# Side-chain swaps in a minibinder against a bacterial solute-binding protein

The target is a family 3 bacterial extracellular solute-binding protein from Stappiaceae, or possibly one domain of it.

Target sequence: MSLVLVSVLAVTPNGFAGTRSCDQIRINGSNVWFPISIRHEGAENLSGVFPDLAQKIFRSMQVDVAFGAEVPWKRVFVQLESGEIDMVAGAYHTKDRARNYVLSSPVIKEPVAIFVRADMTDRPGSLDELIGLQGLAPFGATFGEEFDNFAKEHLTINRQSFDDFSTNMELLVDGKADYLVIARHAGDMMLKDLGVEGQVEALPWPALENSLHYMFSKKSPCLKHISAFQKELEKRVEAGEAANMMKAFNTSTRGQE

Starting minibinder: MREDVTKEEFVEMYRKMEDKFFKKHGVDPDDPGAKELRREFIEEFSFFQPPMFDDLDEDDLED

Folding the sequences together gives this model.
């Protein structure tokens, strides 16, 4: 005698399309991307510039925020793609991300600078004028599709691995290369850490400008909030709120001067 | 100069830098109390080397 279990599928009431319950906006992000998105040891909630600003904006809109559990960064993207979370608090803009997700307006612009010795007399005025020069960049760094393709085709950039964060800047100071390509904030800090601010400087033009955004899942029931969120975000970014938060984090942690 | 860096080569560089960071601070990486220093290193590394590989995460960097 065989028992056949018949599973009865519960038919849940269909809500209005695109208006399924958004009781909370579910936000996750990197745990270790200081100061953009971090999770302190033992902390329940994500923190940093992007999580904190998003929470402030959503609270002003009377939308409750729920931070996701601590998971690895690659898992956060899986959560976003499936709609398990509504939003990632901090990501670089890419063409693929702009195609697959809903990106906010820019929150932080992060120029990639070209550093040269201060005594260089024949300074490059464009990417084309880097051709034939000896460049440095951090090992494994990617800066953006357009620059990376140009560099691959036309530039000589040494990306050797090193044991120290400041080694590329030391090599530039010592005349072992003509330029260093690096995020402006990282290069500025290396100059400060080495005490060589007068010996090396950034060119007045960036190799490119990266930008950091919020990313929303296209499957999110909270997509109806994006327009209001973006209006408030743009207002606060224009007022310098994100930049001030970045400065405050960096001053309190790295620069006790 | 090599055009592309493999994930394995990037992880190897990361671990060399991490080992030097622990030595600089005088902390045994196998000490139960090393977890906070390891997170400090990851934060320091991300400050100086953004952007990173999209397909790399903390699990790839930890044993």
């Amino acid at each position: 005698m065989s028992l056949v279990l018949v599973s009865v599928l519960a038919v849940t009431p269909n809500g209005f399309a695109g208006t399924r319950s958004c009781d909370q906006i579910r936000i996750n992000g990197s745990n270790v991307w200081f100061p953009i998105s971090i999770r302190h040891e033992g902390a329940e909630n994500l923190s940093g510039v992007f999580p904190d600003l998003a929470q402030k904006i959503f609270r002003s809109m009377q939308v409750d925020v729920a931070f996701g559990a601590e998971v690895p960064w690659k898992r956060v993207f899986v959560q976003l793609e499936s709609g398990e979370i509504d939003m990632v608090a901090g990501a670089y803009h890419t063409k693929d991300r702009a195609r697959n997700y809903v990106l906010s307006s820019p929150v932080i612009k992060e120029p990639v600078a070209i550093f040269v010795r201060a005594d260089m007399t024949d300074r490059p005025g464009s990417l084309d004028e880097l051709i034939g020069l000896q460049g440095l960049a951090p090992f494994g760094a990617t800066f953006g599709e357009e620059f990376d393709n140009f560099a691959k085709e036309h530039l000589t950039i040494n990306r050797q691995s090193f044991d120290d964060f400041s080694t590329n800047m030391e090599l530039l100071v010592d005349g072992k290369a003509d330029y260093l390509v690096i995020a402006r904030h990282a290069g500025d800090m290396m100059l400060k850490d080495l005490g060589v601010e007068g010996q090396v400087e950034a060119l007045p033009w960036p190799a490119l400008e990266n930008s950091l955004h919020y990313m929303f899942s296209k499957k999110s029931p909270c997509l109806k909030h994006i327009s209001a969120f973006q209006k408030e975000l743009e207002k606060r970014v224009e007022a310098g709120e994100a930049a001030n938060m970045m400065k405050a984090f960096n001053t309190s942690t790295r620069g006790q001067e | 100069m090599r055009e592309d860096v493999t994930k394995e080569e990037f992880v190897e560089m990361y671990r060399k830098m991490e080992d030097k960071f622990f030595k600089k601070h005088g902390v045994d990486p196998d000490d139960p109390g090393a977890k906070e220093l390891r997170r400090e290193f990851i934060e320091e590394f991300s400050f100086f080397q953004p952007p990173m590989f999209d397909d790399l995460d903390e699990d790839d960097l930890e044993d």

Every structure here is a prediction, and each verdict on binding is computed from those predicted interfaces rather than measured.

## Glu43Gln

The model suggests that Glu43Gln, in the binder's second helix, leaves affinity for the target much higher than before. The glutamate rests against target Val32 and Phe34, and the glutamine retains the Phe34 contact. A neutral amide is plausibly easier to bury beside these hydrophobic residues than a charged carboxylate. Elsewhere, binder Arg39 gains a salt bridge to target Glu41, and binder Glu58 a hydrogen bond to target Asn31. This candidate becomes the baseline.

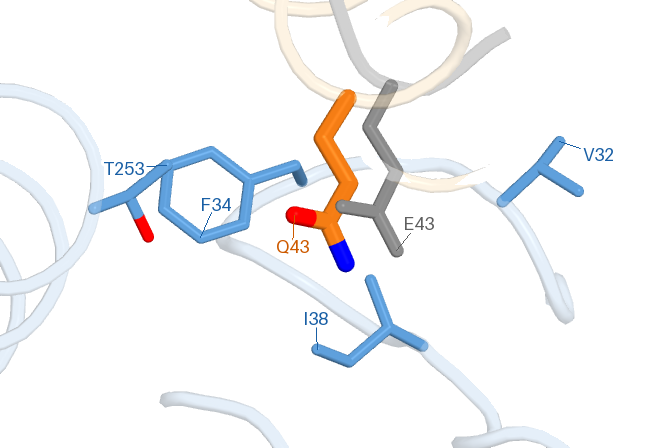
Glu43Gln, with the old side chain in gray, the new one in orange, and target Val32, Phe34, Ile38 and Thr253 in blue. Each close-up shows one of several predicted models, with close polar atoms joined by dashes; the text follows the consensus of the predictions, so the two can differ.

## Met1Gln + Gln49Val

In predicted binding, the Met1Gln + Gln49Val candidate, which alters two loop residues, is impaired. Met1 only grazes target Gly140 and Thr142, and Gln1 has no lasting partner. Gln49 hydrogen-bonds to the backbone of target Phe139, whereas the short, nonpolar valine merely brushes that loop. The binder's Val5, Glu9 and Met17 also lose contacts. Neither swap can be blamed alone, and both are discarded.

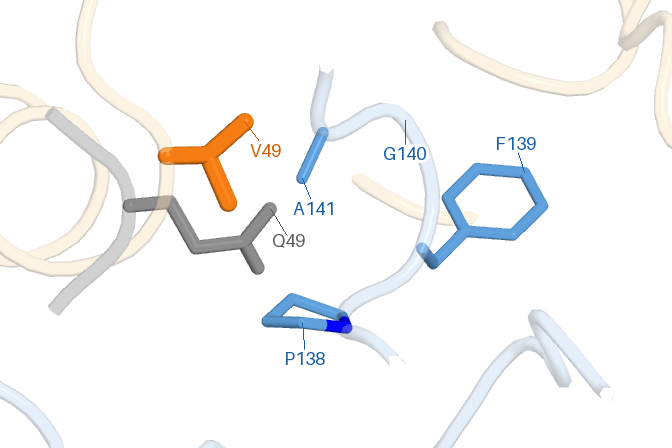
Gln49Val beside target Pro138, Phe139, Gly140 and Ala141.

## Lys20Met

The Lys20Met candidate is expected to bind the target far worse. In the baseline, this first-helix lysine forms salt bridges with target Asp163 and Asp164. Methionine has a similar reach but no charge, and the binder can no longer be placed reliably, which suggests that the charge pairing matters. Lys20 stays.

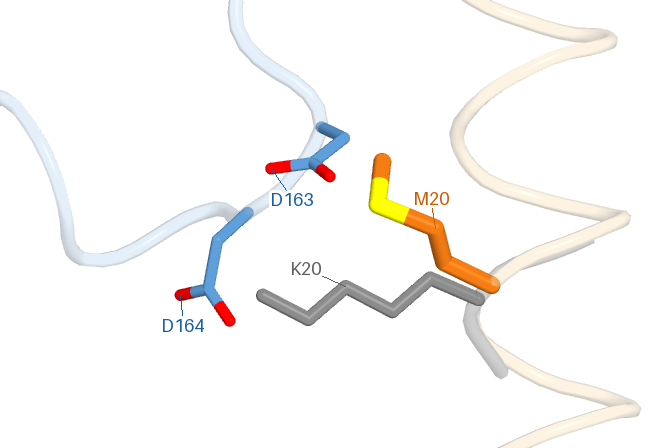
Lys20Met, laid onto the earlier design's pose, with target Asp163 and Asp164.

## Phe48Leu

According to the model, Phe48Leu leaves affinity much lower than before. Phe48 ends the second helix and nestles among target Phe165, Ala186, Met189 and Met190. With leucine, no dependable bound arrangement emerges. Although hydrophobic, leucine is smaller and lacks a flat ring, so it probably fills this patch poorly. The swap is dropped.

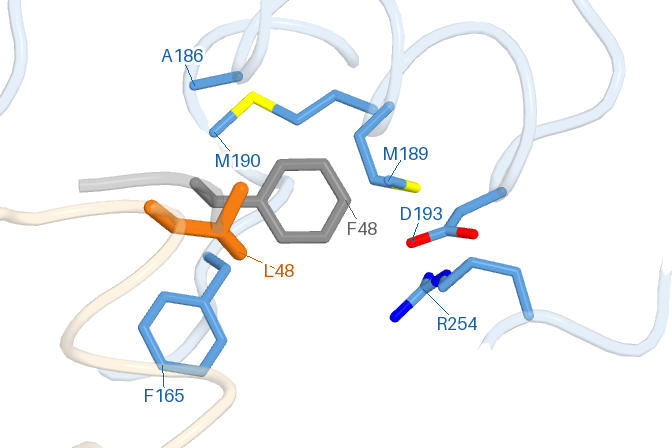
Phe48Leu among target Phe165, Ala186, Met189 and Met190.

## Phe45Glu

Binding-wise, the Phe45Glu candidate is predicted to be severely impaired. Phe45, in the second helix, leans on target Phe165, whereas the glutamate version has no trustworthy placement. A carboxylate likely suits neither that aromatic surface nor the acidic target residues preceding it. The baseline keeps its phenylalanine.

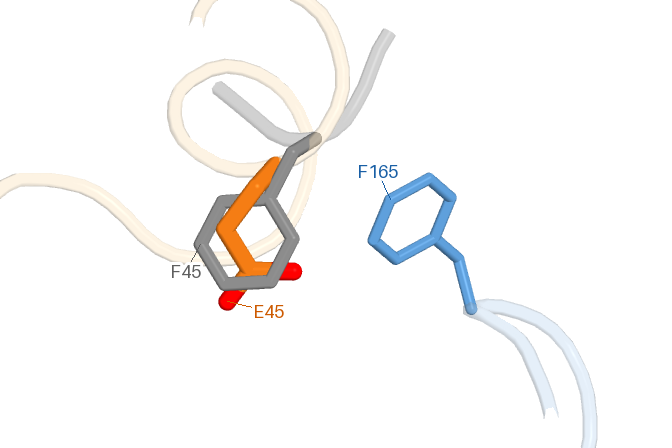
Phe45Glu next to target Phe165.

## Phe48Ile

The Phe48Ile candidate binds far worse, by prediction. The ring's contacts with target Phe165, Ala186, Met189 and Met190 again give way to an uncertain complex. Two aliphatic replacements now fare alike, suggesting that the site needs size or aromatic shape as well as hydrophobicity. Phe48 is retained.

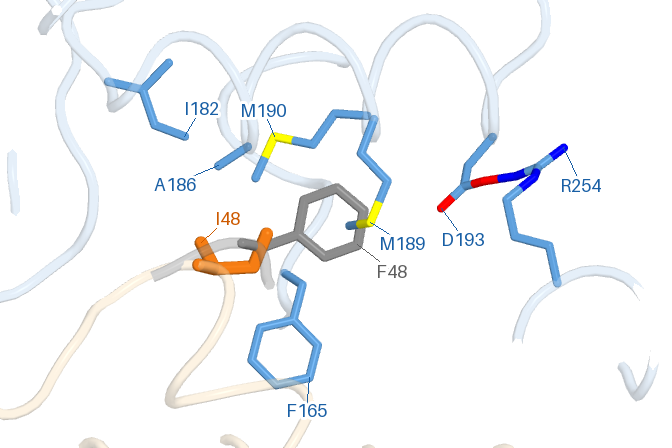
Phe48Ile with target Phe165, Ile182, Ala186, Met189 and Met190.

## Glu40Gln

The model suggests that Glu40Gln leaves affinity about where it was. This second-helix glutamate lies near the like charge of target Glu257, while the glutamine makes no persistent contact. Any repulsion relieved is apparently too weak to matter, and the swap is not carried forward.

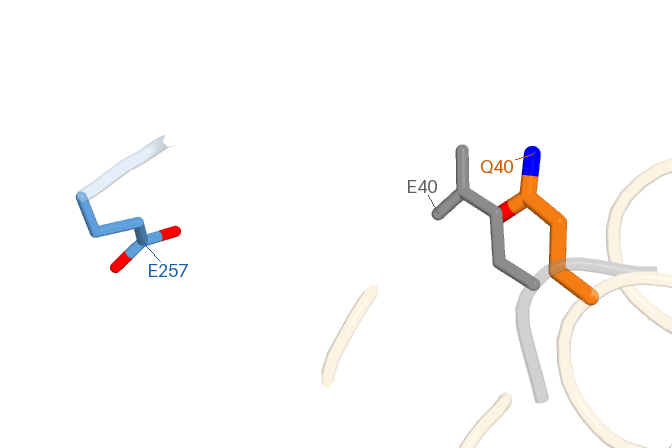
Glu40Gln and target Glu257.

## Lys20Tyr

Modelled binding of the Lys20Tyr candidate is greatly impaired. Tyrosine can donate a hydrogen bond but cannot reproduce the lysine's salt bridges to target Asp163 and Asp164, and the binder's position becomes uncertain. As with methionine, the missing positive charge is the likeliest cause. The baseline stands.

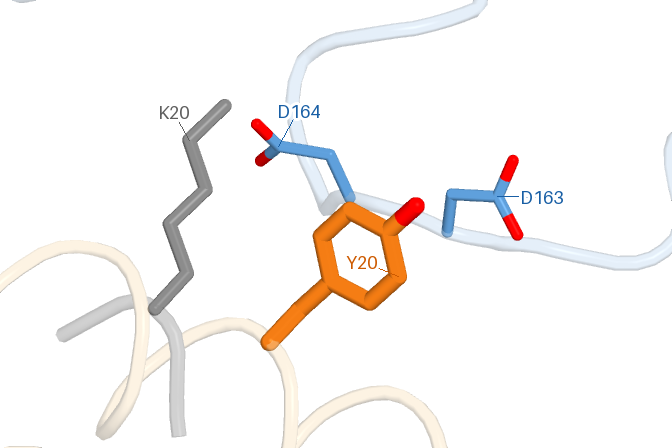
Lys20Tyr beside target Asp163 and Asp164.

## Gln49Tyr

The Gln49Tyr candidate is predicted to bind the target better. This loop position gives up its hydrogen bond to the backbone of target Phe139 and instead lies against target Pro138 and Phe165. Aromatic rings pack well with proline and phenylalanine, which seems to outweigh both the missing bond and a lost contact between binder Asp59 and target Pro72. Valine, tried earlier, may have been too short to make that trade. Tyr49 joins Gln43 in the baseline.

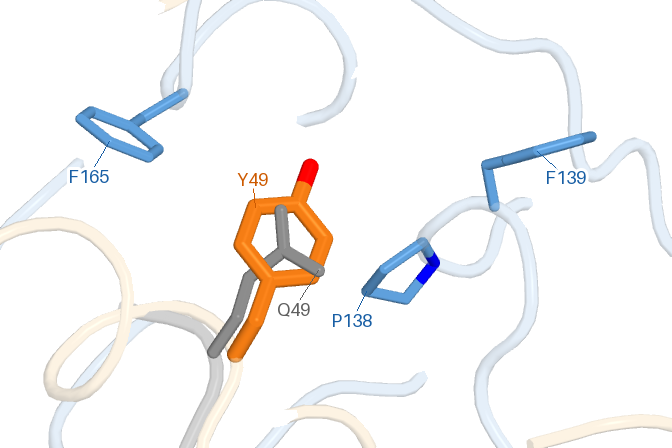
Gln49Tyr with target Pro138, Phe139 and Phe165.

## Pro51Glu

In the model, Pro51Glu leaves affinity roughly as before. The proline, in the third helix, only skims target Tyr92, while the glutamate settles against target Phe143. The cost of bringing a charge near a nonpolar ring may offset the added packing. The baseline does not change.

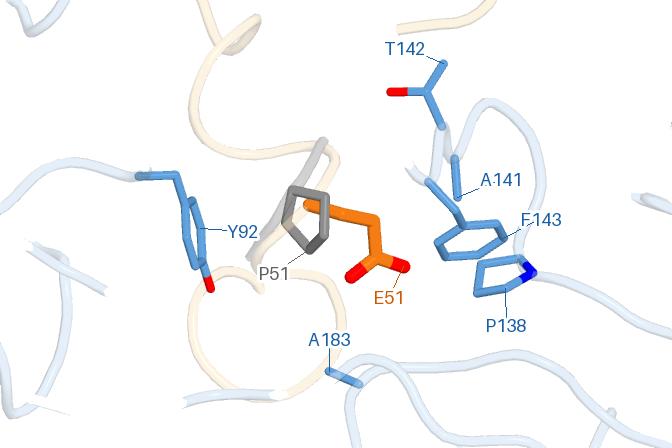
Pro51Glu amid target Tyr92, Pro138, Phe143 and Ala183.

## Ser46Ile

Predicted binding of the Ser46Ile candidate is essentially unchanged. Ser46, in the second helix, hydrogen-bonds to the backbone of target Val32 and Phe34 and touches Trp33. Isoleucine has no hydroxyl but presses against Val32 and Trp33, and salt bridges appear from binder Glu3 and Lys35 to target Lys152 and Glu41, respectively. Gains and losses seem to cancel, and serine stays.

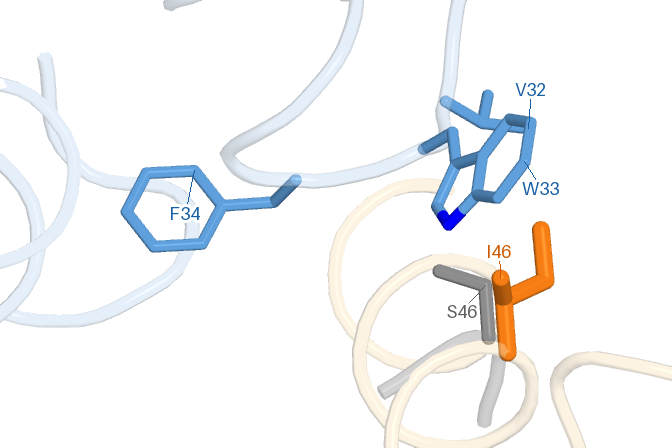
Ser46Ile against target Val32, Trp33 and Phe34.

## Glu44Gln

The Glu44Gln candidate is expected to bind about equally well. Glu44, in the second helix, contacts target Phe165 and forms a salt bridge with target Arg254. Glutamine loses the bridge and scarcely reaches the ring, while binder Asp54 picks up target Phe77. The bridge appears to contribute little, as is common when water competes for both charges. The swap is not adopted.

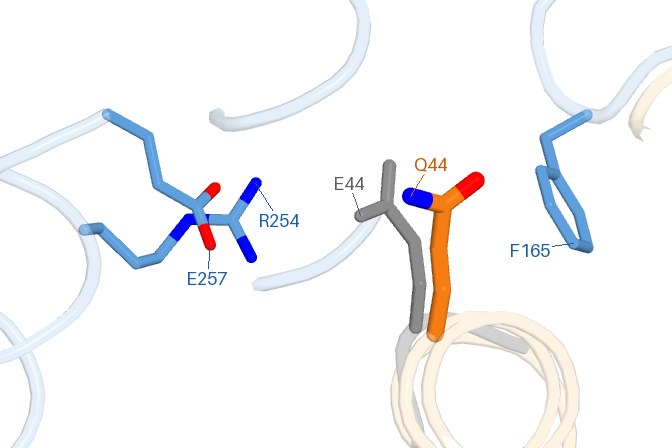
Glu44Gln near target Phe165, Arg254 and Glu257.

## Met13Lys + Pro51Glu

The model suggests that Met13Lys + Pro51Glu leaves affinity higher than before. In the first helix, Met13 touches target Phe139 and Ser161, whereas Lys13 meets Phe139 and Phe162, rings that could suit its long, positively charged side chain. Glu51 again reaches target Phe143. Neighbouring contacts shift too: binder Arg2 gains a hydrogen bond to the backbone of target Phe139, and binder Met17 reaches target Phe162, while binder Val5 and Glu9 lose some packing.

Because Pro51Glu alone makes little difference, Lys13 probably drives the gain, though it may need Glu51 to do so. Both swaps enter the baseline.

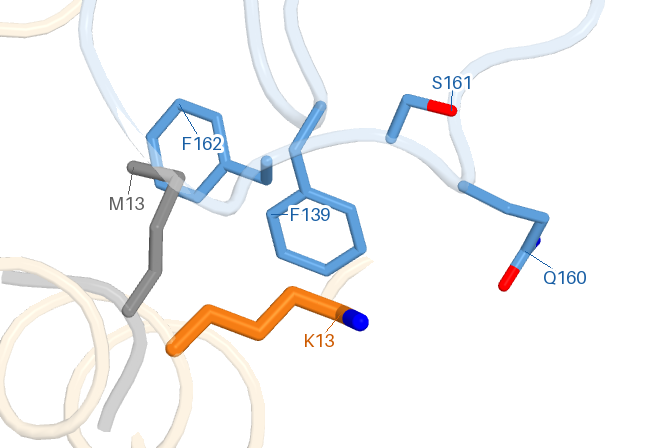
Met13Lys with target Phe139, Gln160, Ser161 and Phe162.

## Glu44Lys

In computed binding, the Glu44Lys candidate is about unchanged. Reversing the charge removes the salt bridge to target Arg254 but preserves packing against target Phe165. Binder Tyr49 trades target Ile182 for Met190 and a hydrogen bond to the Asp164 backbone. Binder Phe45 leaves Phe165 at no evident net cost, hinting that Phe45Glu disrupts more than that contact. The baseline retains Glu44.

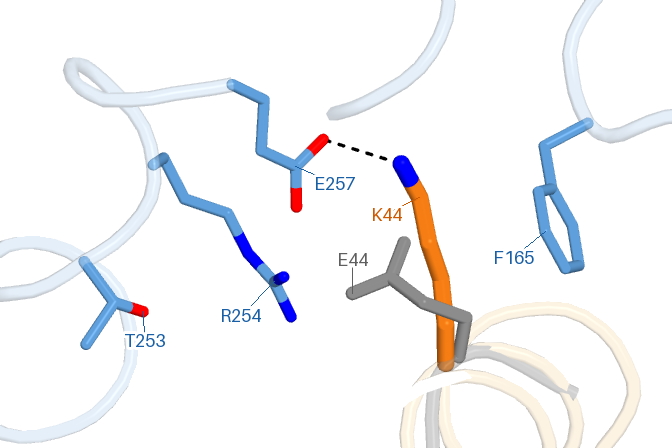
Glu44Lys near target Phe165, Thr253, Arg254 and Glu257.

## Arg39Leu + Phe47Thr

The Arg39Leu + Phe47Thr candidate, with two swaps in the second helix, is predicted to bind far worse. Arg39 hydrogen-bonds to the target backbone at Asn31 and the target's own Arg39, touches Val32 and pairs with Glu70. Binder Phe47 lies on target His185 and Met189. Leucine cannot supply those polar bonds, threonine offers much less surface than a ring, and no reliable complex results. Either loss could be responsible, and neither swap is kept.

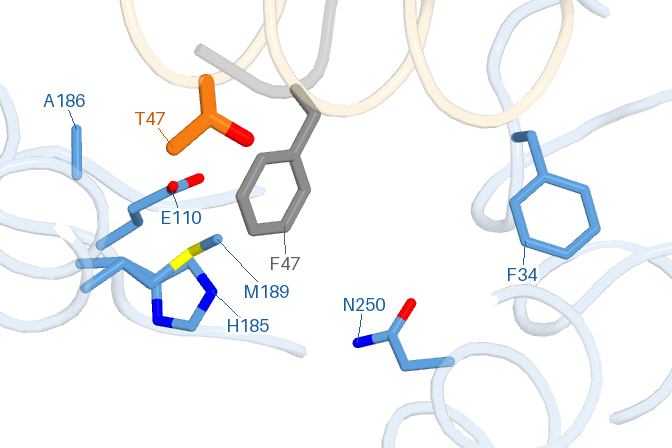
Phe47Thr among target Phe34, His185, Ala186 and Met189.

## Arg2Ser + Phe48Ile

The model puts the affinity of Arg2Ser + Phe48Ile far below the baseline's. In the N-terminal loop, serine keeps the main-chain hydrogen bond to target Gly140 but loses the arginine's contacts with Phe139, Thr142 and Arg159. Ile48 still touches target Phe165 and Ala186 but falls short of Met189, Met190 and Arg254. Binder Tyr49, Asp54 and Asp55 also lose contacts. Given its earlier effect alone, Phe48Ile may well suffice to explain the decline. Both swaps are rejected.

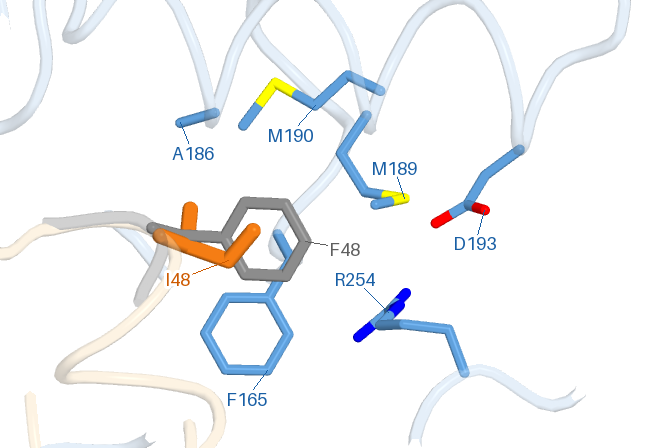
Phe48Ile with target Phe165, Ala186, Met189, Met190 and Arg254.

## Asp55Leu

Binding-wise, the Asp55Leu candidate is modelled as impaired. Asp55, in the third helix, forms a salt bridge with target Lys74, while leucine finds no stable partner. Binder Arg2 also loses its hydrogen bond to the backbone of target Phe139. The charge pair appears useful, and aspartate stays.

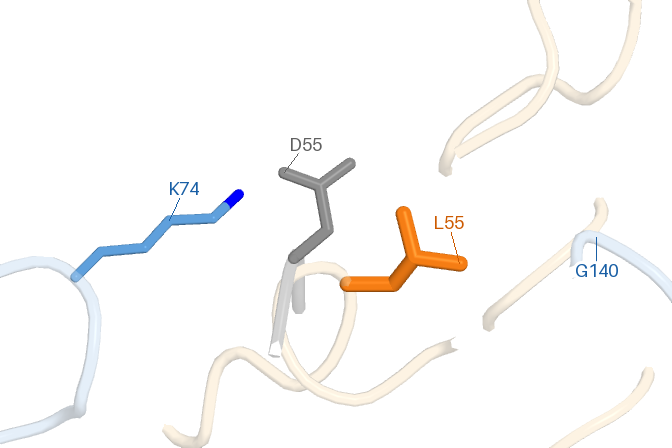
Asp55Leu with target Lys74 and Gly140.

## Glu9Tyr

The Glu9Tyr candidate binds about equally well, by prediction. In this baseline, the first-helix glutamate has no consistent target contact. Tyrosine only brushes target Phe139 and Gln160, and binder Tyr49 loses touch with target Ile182. The added ring seems too peripheral to help and is not retained.

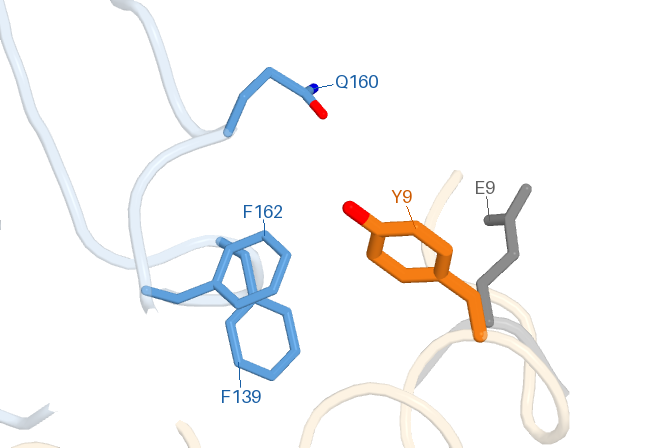
Glu9Tyr near target Phe139, Gln160 and Phe162.

## Glu43Gln + Gln49Tyr + Met13Lys + Pro51Glu

The best design overall carries these four swaps. Its interface is modelled with confidence, and its predicted binding is far better than that of the starting minibinder.

Final sequence: MREDVTKEEFVEKYRKMEDKFFKKHGVDPDDPGAKELRREFIQEFSFFYPEMFDDLDEDDLED

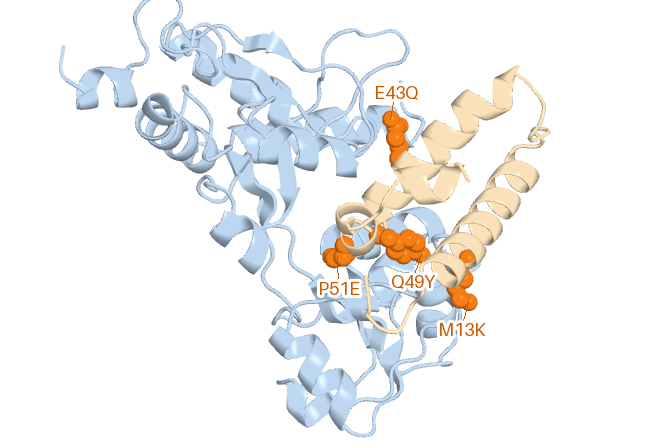
The whole final complex, with the target in pale blue, the binder in pale orange and the side chains that differ from the start as orange spheres.

## What the target wants from a binder

The predictions favor an aromatic centre. Binder Phe48 covers target Phe165, Ala186, Met189 and Met190, with Phe45 alongside, while binder Tyr49 extends the packing to target Pro138, Phe162 and Ile182. Binder Phe47 and Arg39 are also worth preserving, although their contributions are not separated.

Around this centre, the favored charge depends on the local surface. The predictions prefer neutral Gln43 beside target Val32 and Phe34, positive Lys20 facing target Asp163 and Asp164, and negative Asp55 opposite target Lys74. They also favor Lys13 against target Phe139 and Phe162, at least in company with Glu51. Binder positions 9, 40, 44 and 46 tolerate the swaps tried without benefiting from them.

The changes to avoid, on these predictions, are smaller aliphatic residues at position 48, an acid at 43 or 45, uncharged residues at 20, leucine at 55, and the joint removal of Arg39 and Phe47.